The starting design is an 89-residue minibinder that rests its second and third helices against a BLUF domain-containing protein from Microbacterium.

Target: MGGGLHAITYVSTATAPFSDTELEALLTSSRATNLARDLTGMLLYRDGRFLQVLEGPEDDVREIIERIGNDPRHRDMRIVSSDPIAGRRFAEWTMGYEPIAAPASAPPEGFRDSFDDLDAHDAALTARALVELTVWFHARSAPVSGDPVDAARS

Starting binder: MSRAEFERRVIRKYLRRVARIFEEYSGDKDFGGRLEYKADRIGVKHIEDVIELARLRGDLSKLSEEEKRRLEEEVKRAYREFLEEVERR

Modelled complex:
């Protein structure tokens, strides 16, 4: 097993809202690129805001992040974290994606949504949001139990 | 009841217990409602995720090191009891 693994997480703002079709095309392109470079990760999108984690060989991660930073479809890219890692968090996904919706019911008083915290000017809140969204992603992307009712509800 | 239904009931029981521990130590009376709301939105299937969410969202900045240690002992006890209850089935 060669070289060290690295992970970079960024947030950014879409220059125009993405349609579902545009997101599918983005995911298709990203997955092809990631497969070719031994990269894995997760992408989340809501209300014109992106969060992405990208994992893999450091040189490839950094090169792809630079290309993403030059993509005119988003702006205000901000690196949330950039660290060597001992193991991948998203090893099974060339680019994982799960739709994330705003709350359907009124949240309790004082509730702070994880996705909204990504825009906070507080590094601790943004780091917390990343952990929470990672938990969220894994809970929803766990293997289907084989129960058709449970699968239909996801 | 199915295995999945049983586990969901036990997770909800221990979610409430973890919420009360954090409410008592932090003094945030609304913490439990926010934790339950968050756990429901995520659809957590594992008590470890409930505990992680509670640690991330709990405001423990005003606690002494001894109070933090006591809180962690109570959380660890709740976790052990959860494991025992799940394994009894």
């Amino acid at each position: 097993m060669g070289g060290g693994l690295h992970a970079i997480t960024y947030v950014s703002t879409a220059t125009a809202p993405f349609s579902d079709t545009e997101l599918e095309a983005l995911l298709t392109s990203s997955r092809a690129t990631n497969l070719a470079r031994d990269l894995t990760g997760m992408l989340l999108y809501r209300d014109g805001r992106f969060l992405q984690v990208l994992e893999g060989p450091e040189d490839d991660v950094r090169e792809i992040i630079e290309r993403i930073g030059n993509d005119p479809r988003h702006r205000d890219m901000r690196i949330v974290s950039s660290d060597p890692i001992a193991g991948r968090r998203f090893a099974e996904w060339t680019m994982g994606y799960e739709p994330i919706a705003a709350p359907a019911s009124a949240p309790p008083e004082g509730f702070r949504d994880s996705f909204d915290d990504l825009d906070a000017h507080d590094a601790a809140l943004t780091a917390r949001a990343l952990v929470e969204l990672t938990v969220w992603f894994h809970a929803r992307s766990a293997p289907v139990s084989g129960d058709p009712v449970d699968a239909a509800r996801s | 009841m199915s295995r999945a239904e049983f586990e969901r009931r036990v997770i909800r029981k221990y979610l409430r217990r973890v919420a009360r521990i954090f409410e008592e130590y932090s003094g945030d009376k609304d913490f439990g409602g926010r934790l339950e709301y968050k756990a429901d939105r995520i659809g957590v299937k594992h008590i470890e995720d409930v505990i992680e969410l509670a640690r991330l969202r709990g405001d423990l900045s005003k606690l002494s090191e001894e109070e933090k240690r006591r809180l962690e002992e109570e959380v660890k006890r709740a976790y052990r009891e959860f494991l025992e209850e799940v394994e009894r089935r």

Binder helix 2 follows a proline-rich target loop, Ile100 to Asp113, and reaches Trp136. Helix 3 lies against the target's helical residues Arg128, Val131, Glu132 and Val135. Every structure here, and every gain, loss or tie, is computed rather than measured. Each step makes swaps in the binder and is compared with the reference, the best design so far.

Step 1 is p.Leu56Glu, and the predicted outcome for target engagement is a loss. Leu56, on helix 3, packs against the target's Arg128 and Val131, while the variant has no reliable placement. Glutamate could in principle pair with Arg128, but probably suits Val131 and nearby Glu132 poorly.

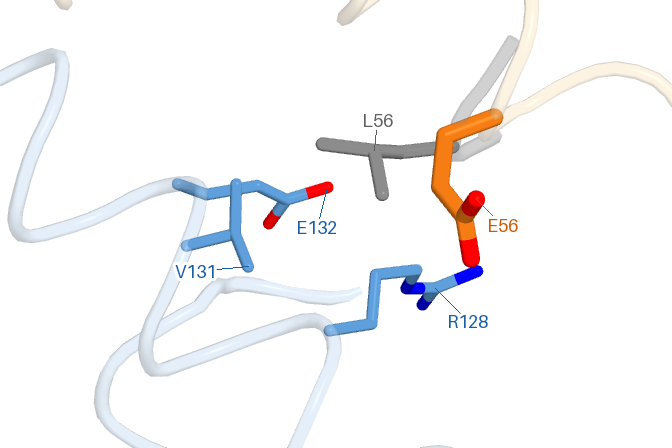
p.Leu56Glu overlaid on the earlier pose near Arg128, Val131 and Glu132, with the old side chain gray, the new one orange and target residues blue. Only one of the repeated predictions is pictured each time, with dashes for its possible hydrogen bonds; a bond that most other predictions lack is treated as absent in the text.

Step 2, p.Leu56Tyr/p.Arg57Tyr, pushes modelled binding downward. The binder's Arg57 sits near the like-charged target Arg128, but forms a salt bridge with Glu132 and hydrogen bonds to Ser114 and the Arg112 backbone. Tyrosine cannot supply that charge, though either swap could be why the docking becomes uncertain.

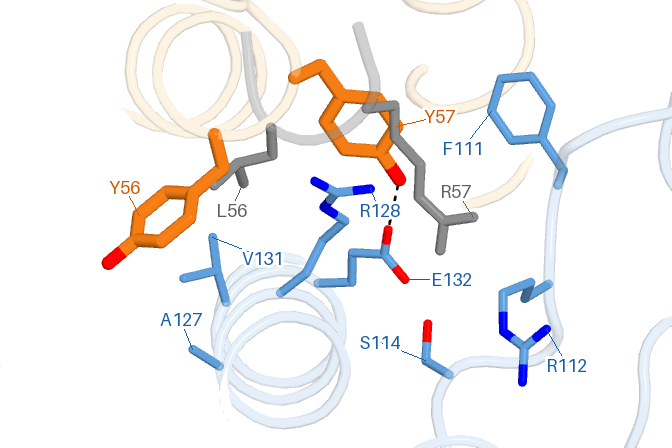
p.Leu56Tyr/p.Arg57Tyr beside target Arg112, Ser114, Arg128, Val131 and Glu132.

In step 3, predicted affinity following p.Ile42Lys/p.Leu56Phe/p.Arg57Met turns out lower. Ile42, on helix 2, nestles against the target's Val135 and Trp136, an unwelcoming spot for a charge. Position 56 also grows and 57 loses its charge, so with no dependable pose the blame cannot be divided.

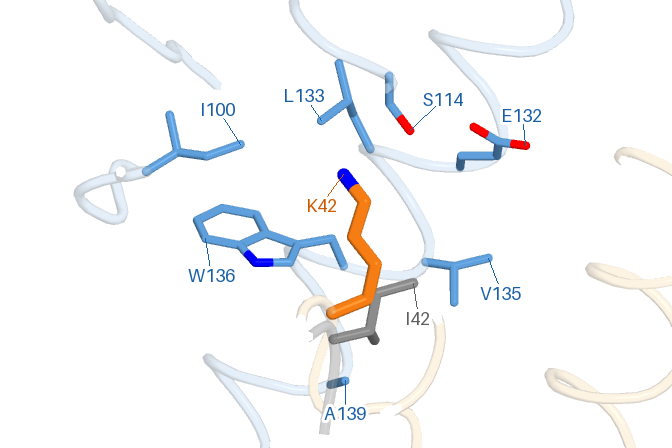
p.Ile42Lys overlaid on the earlier pose near target Glu132, Val135 and Trp136.

Step 4 tries p.Tyr37Met, and the computed result is a loss. Tyr37, on helix 2, lies against the target's Pro107, Pro108 and Phe111 and hydrogen bonds to the Ser105 backbone. The methionine variant finds no convincing fit, perhaps because a flexible chain covers prolines less well than a flat ring.

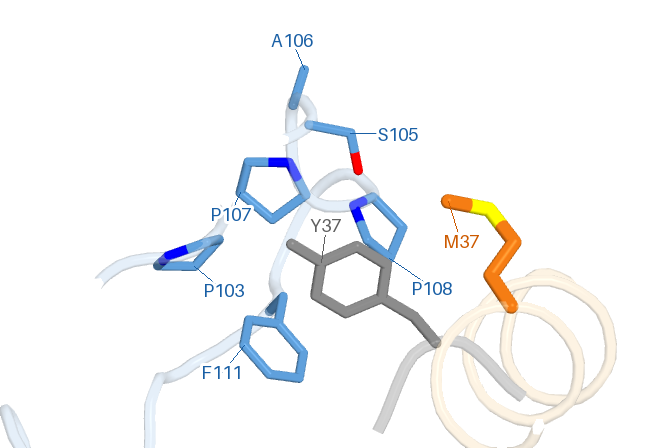
p.Tyr37Met overlaid on the earlier pose near target Ser105, Pro107, Pro108 and Phe111.

Step 5, p.Arg34Lys/p.Tyr37Glu/p.Lys45Ala, sends expected binding down, leaving the pose unresolved. In the reference, binder Arg34 lies along the target's Pro108, Gly110 and Phe111 and hydrogen bonds to the Glu109 backbone, while Lys45, in a loop, bonds to the Ala139 backbone. Putting a charge in place of the ring at 37 is only one plausible cause.

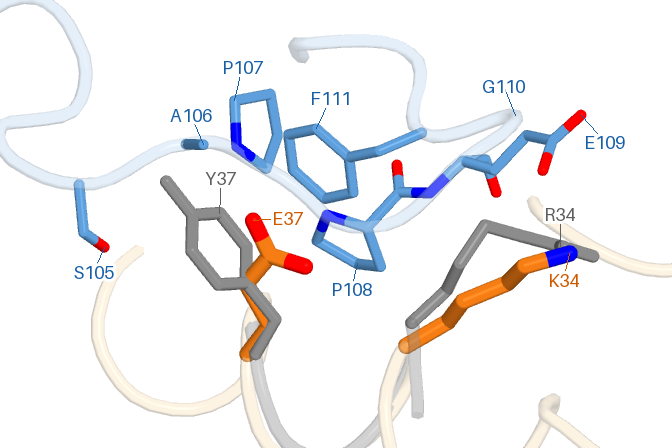
p.Arg34Lys/p.Tyr37Glu overlaid on the earlier pose along target residues Ser105 to Phe111.

At step 6, modelled affinity after p.Arg41Trp comes out higher. Arg41, on helix 2, touches the target's Pro103 and hydrogen bonds to the Ala101 backbone, but sits near positively charged Arg46. Tryptophan packs against Ile100, Pro103 and Trp136 and keeps the main-chain bond to Arg140. Binder Tyr37 also gains Pro103 and Ala106, although Arg57 loses its bond to Ser114. Filling a hydrophobic site while removing repulsion likely explains the gain. This becomes the reference.

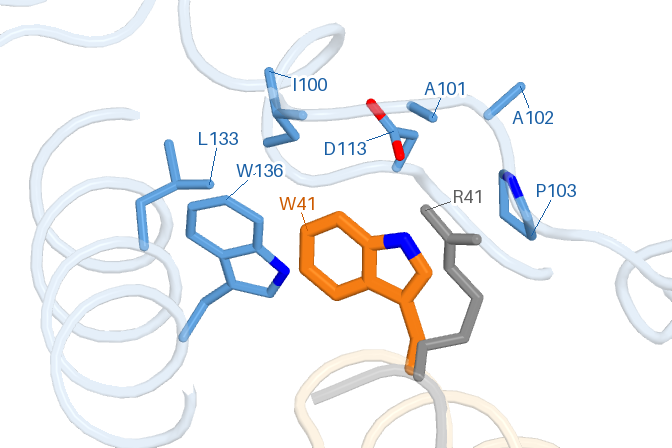
p.Arg41Trp among target Ile100, Ala101, Pro103 and Trp136.

Step 7 is p.Gly33Arg/p.Tyr37Phe, and its predicted outcome is an improvement. Position 33 only grazes the target's Pro108, before and after. Phe37 gives up the bond to Ser105 but keeps the ring's packing, and binder Trp41 gains a hydrogen bond to the Ala101 backbone. The hydroxyl looks dispensable, though neither swap can take the credit alone. Both carry forward.

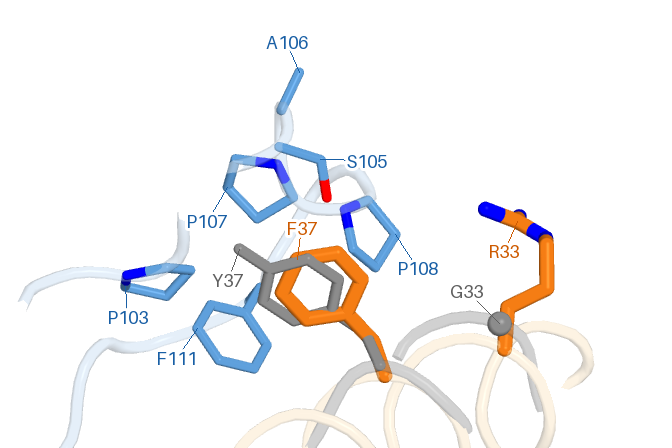
p.Gly33Arg/p.Tyr37Phe beside target Pro103, Ser105, Pro107, Pro108 and Phe111.

Basically, step 8, p.Lys38Phe, pushes computed binding upward. In the current reference, Lys38 on helix 2 has a salt bridge to the target's Glu132 and hydrogen bonds to Ser114 and the Arg112 backbone. Phenylalanine keeps only the packing on Phe111 and Glu132. Binder Arg57 regains Ser114, while Arg34 loses its bond to Glu109. Possibly a ring suits Phe111 better, and Arg57 can satisfy the polar partners alone. The swap joins the reference.

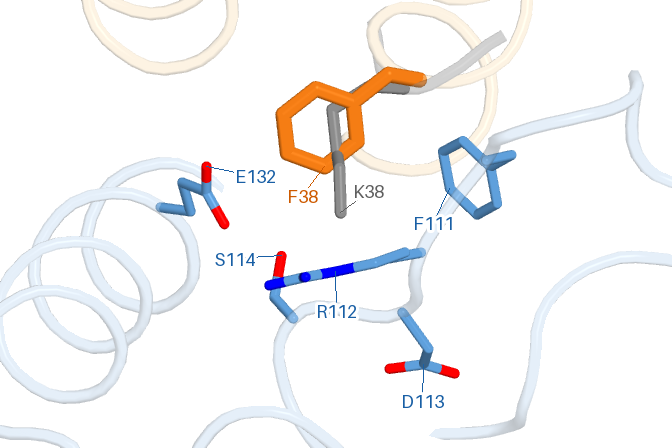
p.Lys38Phe near target Phe111, Arg112, Ser114 and Glu132.

In step 9, predicted affinity with p.Phe38Met/p.Leu56Glu turns out far lower, and no trustworthy pose remains. The variant removes the ring beside the target's Phe111 and returns glutamate to Val131's neighborhood. That glutamate already hurt on its own, so methionine's share is unclear.

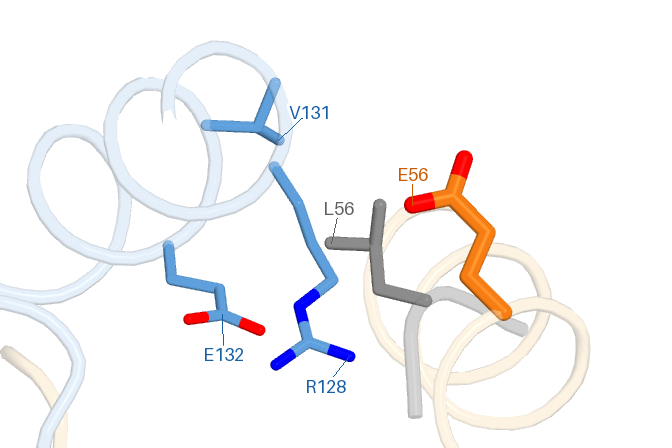
p.Leu56Glu overlaid on the earlier pose near target Arg128, Val131 and Glu132.

Step 10 makes p.Phe37Thr/p.Asp49Gly/p.Glu52Ala, and the modelled outcome is a large loss. Phe37 covers the target's loop prolines, while on helix 3 Asp49 touches Val135 and Glu52 touches Val131. All three side chains shrink and the placement becomes doubtful, presumably from their combined loss of packing.

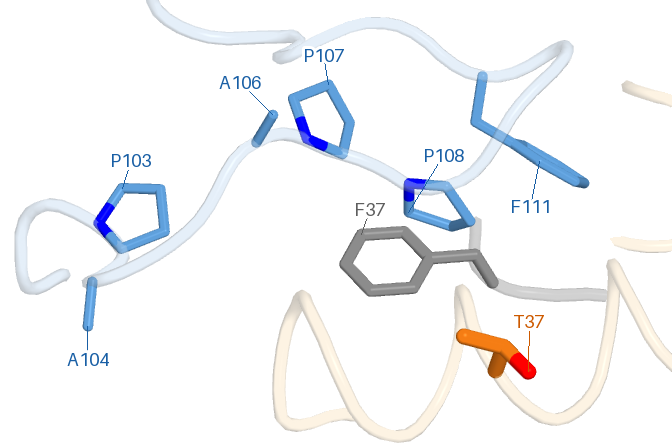
p.Phe37Thr beside target Pro103, Pro107, Pro108 and Phe111.

Step 11, p.Gly32Arg, moves expected binding essentially nowhere. Neither residue at this helix 2 position makes lasting contact with the target, which fits the tie. Gly32 stays.

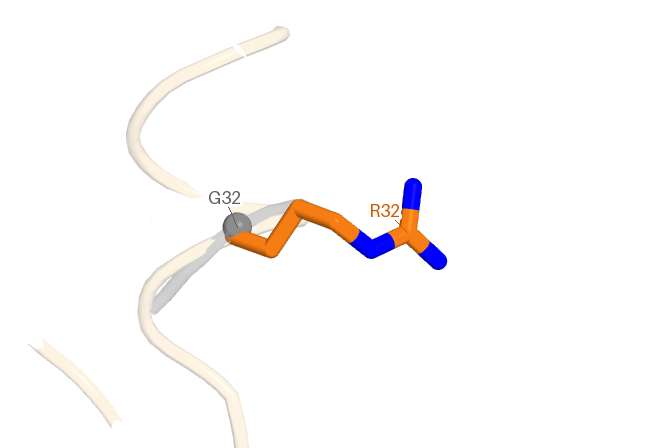
p.Gly32Arg, with no target residue close enough to draw.

For step 12, computed affinity following p.Arg34Thr is much lower. Arg34 stretches over the target's Pro108, Gly110 and Phe111, whereas the threonine variant cannot be placed with confidence. The Glu109 bond is already gone from the reference, so lost reach is a likelier cause, perhaps along with threonine's weaker preference for helices.

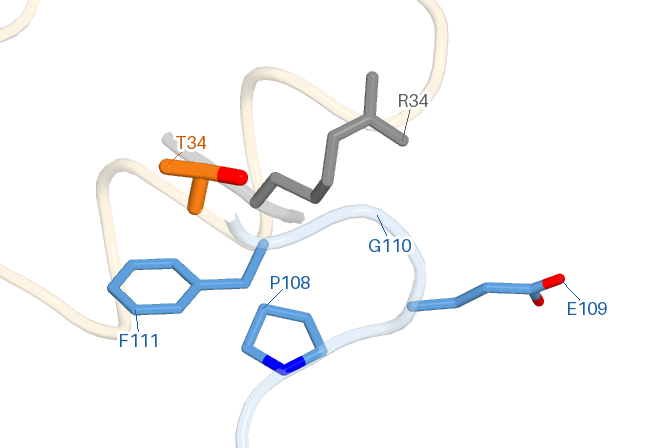
p.Arg34Thr beside target Pro108, Glu109, Gly110 and Phe111.

Step 13 is p.Lys62Gly, and the predicted outcome is no real change. This loop position stays clear of the target either way. Binder Lys45 stops packing on the target's Ala139, at no evident cost. The reference keeps Lys62.

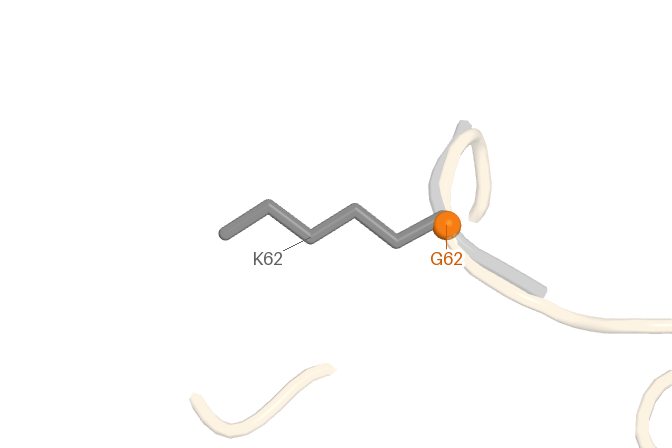
p.Lys62Gly, with no target residue near enough to show.

Step 14, p.Trp41Phe, leaves modelled binding about level. Phenylalanine loses the Ala101 hydrogen bond and the contact with Ser114, but still packs on the target's Ile100, Pro103 and Trp136. That suggests aromatic packing matters more here than the indole's hydrogen bond. Trp41 is retained.

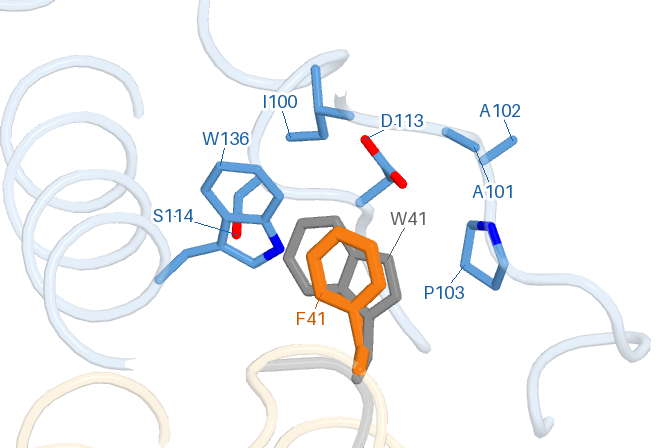
p.Trp41Phe among target Ile100, Ala101, Pro103, Ser114 and Trp136.

In step 15, expected affinity after p.Arg33Glu/p.Phe37Leu/p.Arg57Ala ends up far lower, without a credible binding mode. Arg33 merely brushes the target's Pro108 and Glu109. Losing the ring at 37 and Arg57's links to Arg112, Ser114 and Glu132 seems more serious, but the effects cannot be separated.

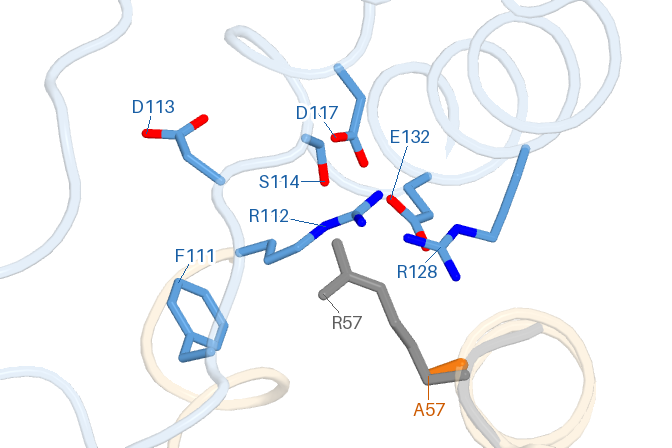
p.Arg57Ala overlaid on the earlier pose near target Arg112, Ser114, Arg128 and Glu132.

Step 16 is p.Ile51Phe/p.Leu56Gly/p.Lys62Gly, and the computed outcome is an improvement. Positions 51 and 62 have no persistent target contact before or after. Gly56 trades leucine's packing for a main-chain hydrogen bond to the target's Arg128, and binder Ile42 and Leu53 gain packing on Glu132. Helix 3 may settle closer without the side chain. However, only the swap at 62 has been tried alone, as a tie, so the credit is uncertain. All three are kept.

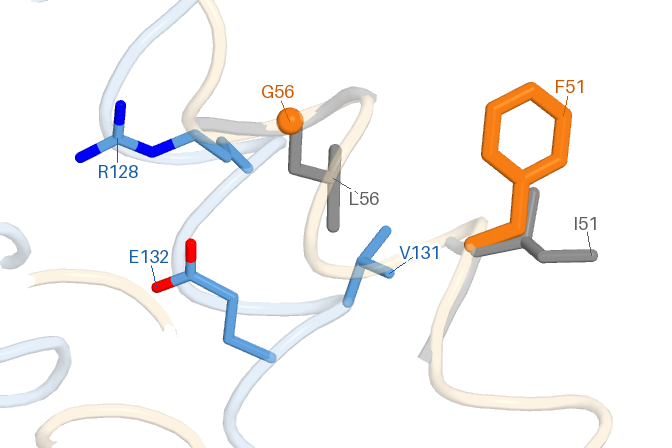
p.Ile51Phe/p.Leu56Gly, with target Arg128, Val131 and Glu132.

This is the best design overall, with a confidently modelled interface and far better predicted binding than the start. It carries p.Gly33Arg/p.Tyr37Phe/p.Lys38Phe/p.Arg41Trp/p.Ile51Phe/p.Leu56Gly/p.Lys62Gly.

Final binder: MSRAEFERRVIRKYLRRVARIFEEYSGDKDFGRRLEFFADWIGVKHIEDVFELARGRGDLSGLSEEEKRRLEEEVKRAYREFLEEVERR

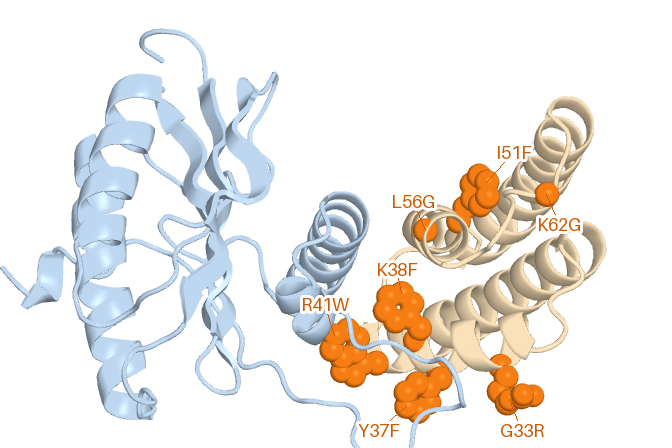
The final complex, with the target pale blue, the binder pale orange and side chains that differ from the start as orange spheres.

For this target, the predictions favor an aromatic face on binder helix 2. That means phenylalanine at 37 against the loop prolines, phenylalanine at 38 beside Phe111, and tryptophan or phenylalanine at 41 among Ile100, Pro103 and Trp136. They also favor the long arginine at 34 lying over Pro108 and Gly110.

The best model keeps hydrophobic Ile42 on Val135 and Trp136, and Arg57 tied to Glu132, Ser114 and Arg112, although both were only replaced alongside other swaps. At 56, leucine works in the models and glycine appears in the best one, while glutamate is disfavored and aromatics appear only in losing combinations.

Avoid non-aromatic residues at 37, threonine at 34 and arginine at 41, near the target's Arg46. Binder positions 32 and 62 lie off the interface, and swapping either alone makes little predicted difference.